The target was a TrmH family RNA methyltransferase from Profundicola chukchiensis.

Target sequence: MEYQLEHQEITTQKHPLRLKILVVNLQSPANYGMMIRMAEAMGVEEIIFFSDQFSELTSKMKRSSRAAEKNLKVRFVQDLISEIEVLKKEDFEIIGLEYTSESKDITKLEFNQKAKALICGNEAFGISLEFIKESDYCVHLPMYGKNTSMNVVMATSIALWEMIH

Starting minibinder: DEEQREFLKEIAEILIELFEEAKKNGMSPEERRDFKEMFESLLELFEKNGDPSDESIEDQLRKALEELFDDDDEDLLLLLELQ

Predicted complex (target, then binder):
């Protein structure tokens, strides 16, 4: 689709969407690596991991990310709530990726160019209630909203695609 | 949506690249399960988005998934324990 964008100029305006990913307690090193590779490919500016197991990228995660972490900012933090508060003060819209009673079908939303941080969760448990409460709102993917568990990196990829397009 | 399909193809290429490199370095049973879930999720997304696209990437995804299932020693162990 390169050319359609190409004549980029007609759209005078818009800058690349500022995107960050906040990851709640991802367990699998392969998922860490794929998350980082996907985030770099999509032009994500920063990925912030909260983990009760890891405080930095392990050798296995670095092999899986294939140096993509050199092209985007990657941090591990012990207090993701404090990071969310900072992002809100920087005027980031905070969006949780989770199917809830109040979550919105992401395909029916229209996204502006405001900076956004997407919170995605653990392979088994998703994001916890405290992160849902810190979000401005939550979104879900309509094709996979019931009884079907999608790999978290794949779900995040689709959500980011919807937010950019 | 053709743009979304092209995006999914790009994601698939990344995943296949990671999988092939992981095979060269040896995969734990846990890693094999993680890749299986990633490939299954991605195939489902391709099937949901219709299909006039180039089928070769979907064939590569299916081949990778079949390879993961065929090499899964934990299915054999589970079978032995359940039977």

All structures and binding effects below were computed, not measured, so they remain predictions however plausible they look.

## Candidate 1: F7L, M38H

In the starting binder, the first incumbent, F7 on helix 1 lay against target M42, S157 and W161, while M38 on helix 2 met target A30, M34, N151 and M154. Replacing both was predicted to impair binding severely. No reliable complex emerged. A smaller side chain at 7 and a polar ring at 38 could each have spoiled a largely hydrophobic fit.

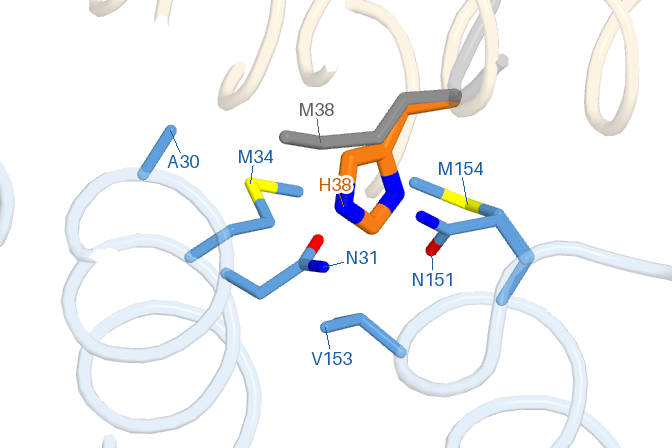
M38H overlaid on the earlier pose near target A30, M34, N151 and M154, with the old side chain gray, the new one orange and target residues blue. Throughout, dashed lines are the polar contacts of just the one model drawn; some don't hold up in repeat predictions, and the text doesn't count them.

## Candidate 2: Q4L, E31D

Q4 on helix 1 rested on target W161, and E31 on helix 2 formed a salt bridge with target K60. The calculation favored this pair, which became the incumbent. Both partners were retained. Leucine may suit the tryptophan face better, and the shorter aspartate may hold lysine with less flexibility, but their contributions were not separated.

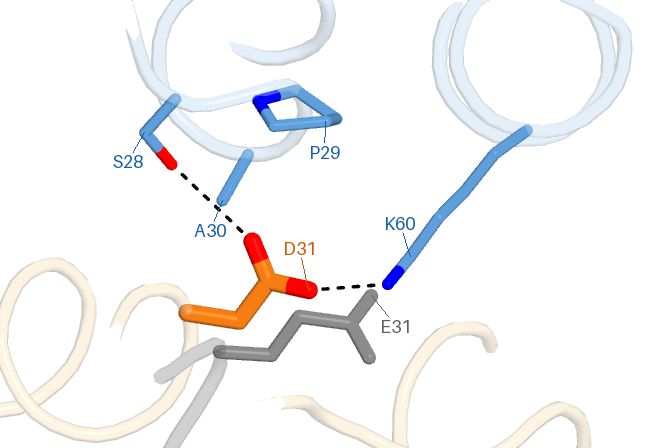
E31D beside target S28, P29, A30 and K60.

## Candidate 3: E10G, S41R, L42I

E10 had no lasting partner. On helix 2, S41 hydrogen-bonded to the target's N151 backbone and touched its M150 and M154, and L42 also met M154. The set was computed to be strongly unfavorable, leaving the binder's placement uncertain. Arginine may have crowded the serine's site, or glycine may have loosened helix 1.

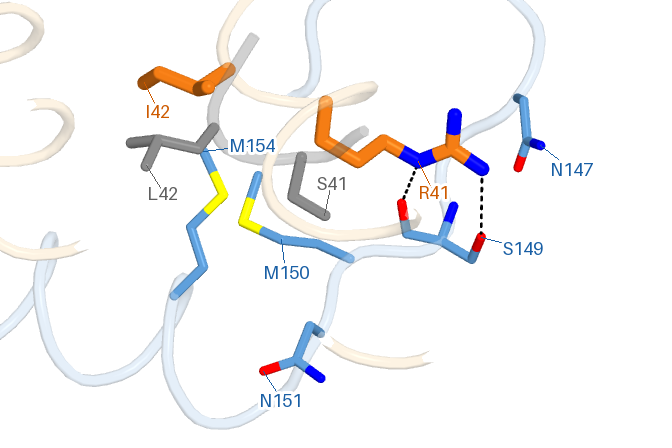
S41R and L42I near target M150, N151 and M154.

## Candidate 4: F7M, L8Y, E37D

F7 covered target M42, S157 and W161, whereas L8 only grazed target I158, and E37 target N151. A large loss of binding was predicted, with no trustworthy pose. Flexible methionine may have been a poor substitute for the flat ring, though the bulky tyrosine next door was also suspect.

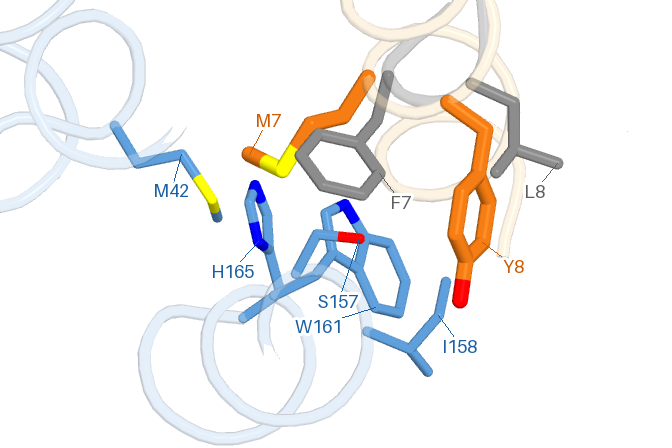
F7M and L8Y overlaid on the earlier pose near target M42, S157, I158 and W161.

## Candidate 5: M38H, K48R

Binder M38 sat among target A30, M34, N151 and M154, and K48 leaned on target Y144. The calculation heavily disfavored the candidate and could not place it convincingly. Since K48R was conservative and M38H had now featured in two such losses, histidine in this greasy site was the likelier cause.

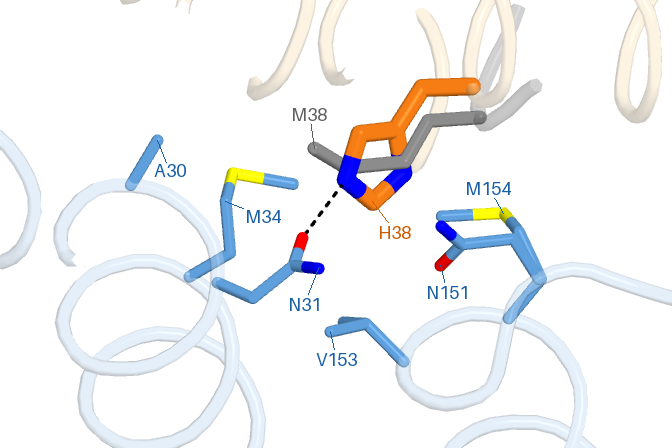
M38H among target A30, M34, N151 and M154.

## Candidate 6: F7T, E37L, L45I

F7 occupied its site by target W161, E37 skimmed target N151, and L45 on helix 2 contacted target M150 and I158. These mutations were computed to be highly unfavorable, and no dependable arrangement was found. Threonine probably left much of the ring's space empty, and both it and isoleucine are β-branched, which suits helices less well.

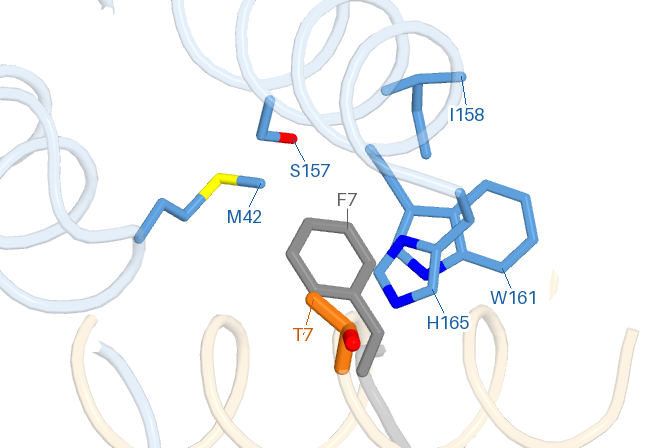
F7T overlaid on the earlier pose near target M42, S157 and W161.

## Candidate 7: L15I, E17A, E30M

On helix 1, L15 touched target M34 and E17 paired with target R37 and R66. E30 on helix 2 brushed target Q27 and S28. Together, the changes were predicted to impair binding greatly. I15 kept M34, and M30 settled against Q27 and S28, but A17 lost the salt bridges. Binder I14, M38 and L45 also shed hydrophobic contacts, so the cost plausibly combined lost charge pairing with shifted packing.

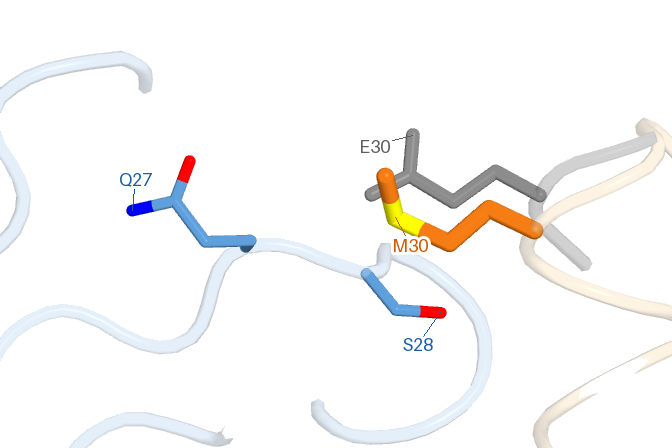
E30M beside target Q27 and S28.

## Candidate 8: F7H, I11W, K48V

F7 lay by target W161, I11 one turn along met target M38 and M154, and K48 touched target Y144. The trio was strongly disfavored by the calculation, which gave no credible pose. Histidine offered a smaller, more polar ring than phenylalanine, and tryptophan may have been too large to fit between the methionines.

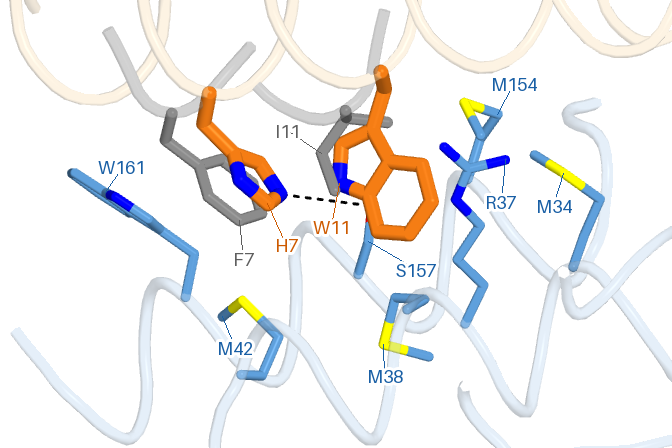
I11W and F7H near target M38, M42, M154 and W161.

## Candidate 9: E13R, E30Q, E44Q

E13 made no persistent target contact, E30 lightly touched target Q27 and S28, and E44 grazed target Y144. The combination was predicted to improve binding and became the incumbent. R13 remained unengaged, Q30 brushed S28, and Q44 skimmed Y144, N147 and M150. Such faint contacts did not explain the gain, although reducing the acidic binder's charge may have helped.

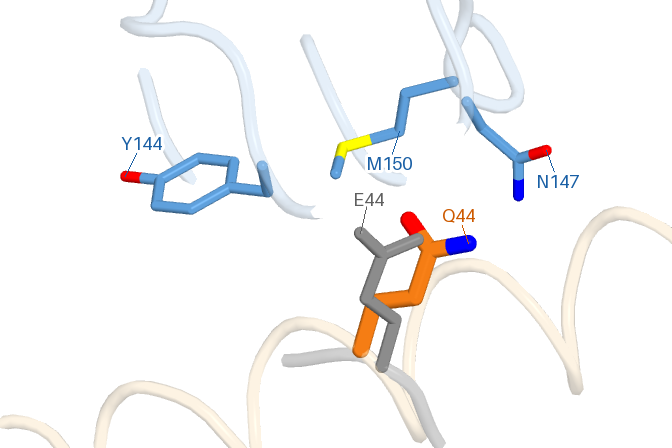
E44Q near target Y144, N147 and M150.

## Candidate 10: D1L, G26D, L45E

Loop residues D1 and G26 just reached target W161 and K60, respectively, while L45 nestled against target Y144, M150 and I158. The result was computed to be very unfavorable, without a well-defined complex. Putting a carboxylate into L45's nonpolar site was a likely cause, though losing glycine could also have strained the turn between helices.

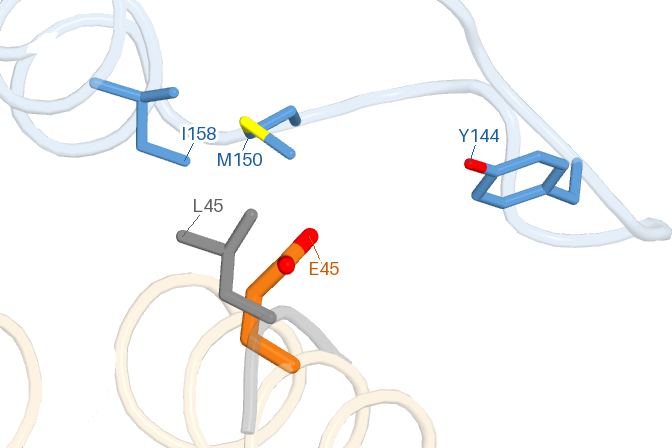
L45E among target Y144, M150 and I158.

## Candidate 11: N25E, D34A, D73G

N25, at the end of helix 1, grazed target R63. D34 on helix 2 hydrogen-bonded to target S28, and loop residue D73 had no regular partner. This set was favored by the calculation and took over as incumbent. E25 formed a salt bridge with R63, A34 kept only light contacts, and G73 stayed uninvolved. Binder D31 gained contact with target P29 and A30, including a hydrogen bond to the A30 backbone. The new charge pair and the room left by alanine may both have contributed.

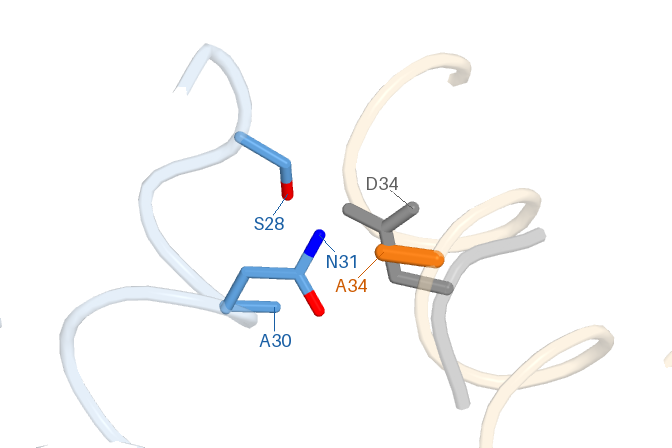
D34A near target S28, A30 and N31.

## Candidate 12: L4F, S41D

L4 rested on target W161, while S41 bonded to the target's N151 backbone and touched its M154. Predicted binding was essentially unchanged, so the incumbent stayed. F4 kept W161, and D41 preserved the hydrogen bond while adding M150. Binder E37 gained a hydrogen bond to N151, but binder M38 and L42 lost some packing, perhaps offsetting it.

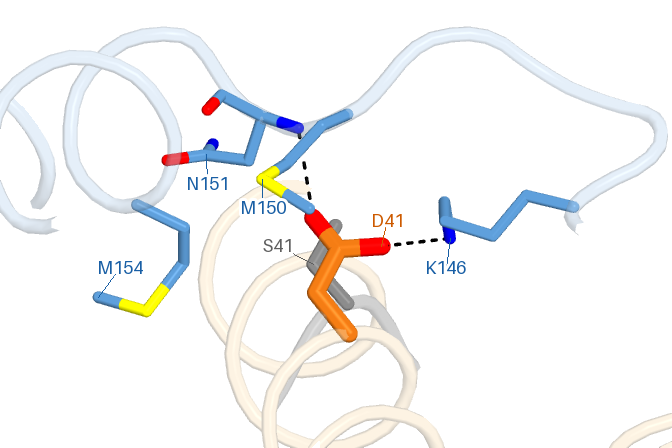
S41D beside target M150, N151 and M154.

## Candidate 13: G26E, M38E, L42I

G26 skimmed target K60, binder M38 filled the site by target A30, M34, N151 and M154, and L42 met target M154. The calculation disfavored this candidate by a wide margin. E26 and I42 kept similar contacts. E38 hydrogen-bonded to the target backbone at V153 and M154 but lost packing against A30 and M154, and binder E21 lost a salt bridge to target R37. The new bonds probably could not repay the cost of burying a charge.

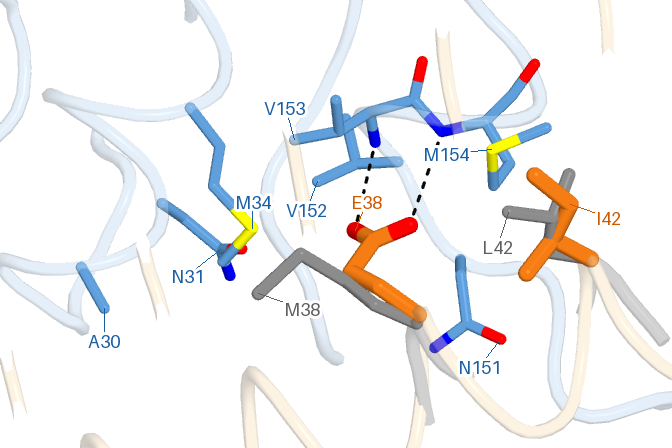
M38E and L42I near target M34, N151, V153 and M154.

## Candidate 14: E10M, I11L, I57V

I11 contacted target M154, while E10 and helix 3 residue I57 had no stable target partners. The calculation was about indifferent to the changes, and the incumbent was kept. M10 reached target A41, and L11 traded M154 for target M38 and S157. Position 11 apparently tolerated another aliphatic residue of the same size.

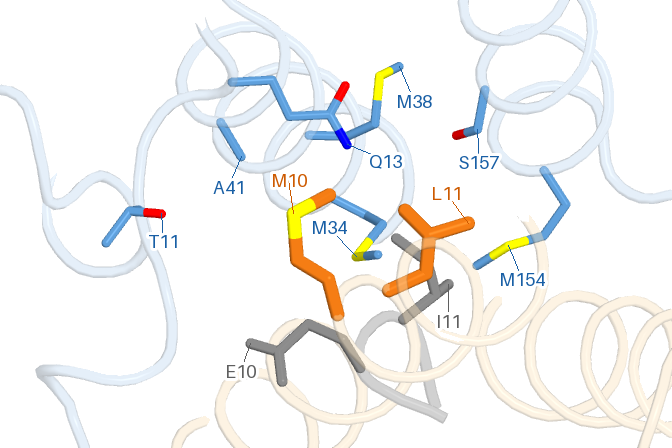
I11L and E10M near target M38, A41, M154 and S157.

## Candidate 15: L8M, I14N, L45V

L8 brushed target I158, I14 lay against target M34 and R37, and L45 met target M150 and I158. The mutations were predicted to impair binding. M8 engaged I158 more fully, but N14 and V45 retained only glancing contacts. Lost hydrophobic coverage at those positions likely outweighed the gain.

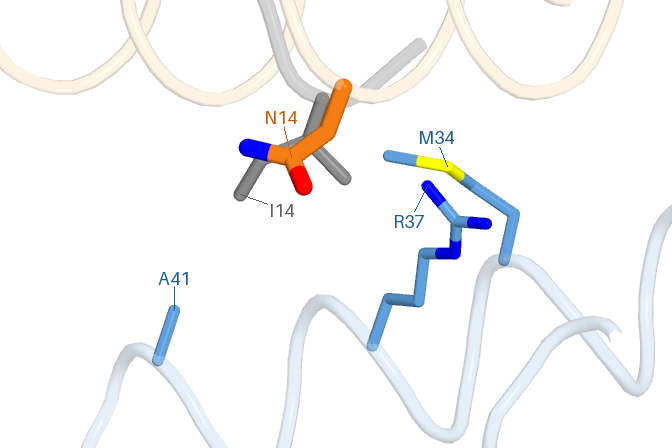
I14N near target M34, R37 and A41.

## The resulting binder

Candidate 11 was the best overall, with a confidently modelled interface and much better predicted binding than the start. It carried Q4L, E13R, N25E, E30Q, E31D, D34A, E44Q and D73G.

Final sequence: DEELREFLKEIARILIELFEEAKKEGMSPQDRRAFKEMFESLLQLFEKNGDPSDESIEDQLRKALEELFDDDGEDLLLLLELQ

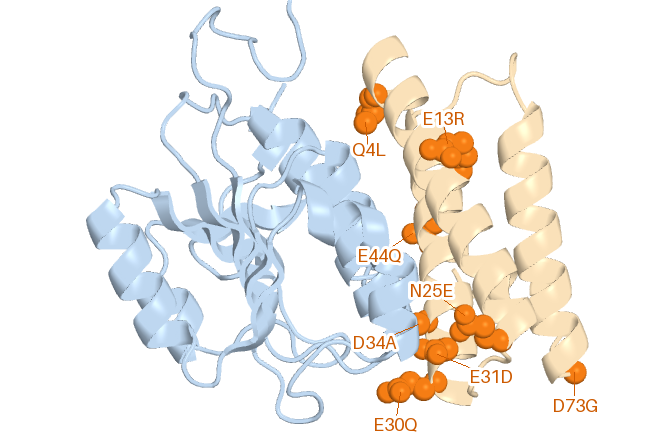
The final complex, with the target pale blue, the binder pale orange and the changed side chains as orange spheres.

The predictions favored a hydrophobic core on helices 1 and 2: F7 against target M42, S157 and W161; M38 against target A30, M34, N151 and M154; and L45 against target M150 and I158. Binder I11, I14, L15, L18 and L42 filled in around target M34 and M154. Position 4 accepted leucine or phenylalanine, 11 isoleucine or leucine, and 41 a small side chain able to hydrogen-bond to the target's N151 backbone.

Around that core, the favored design used acids to meet the target's basic residues: E17 and E21 for R37, E25 for R63, and D31 for K60. Although mutations were never tested singly, the predictions argued against replacing F7, M38 or L45, against bulky residues at 11 or 41, and against a polar residue at 14 or the loss of E17.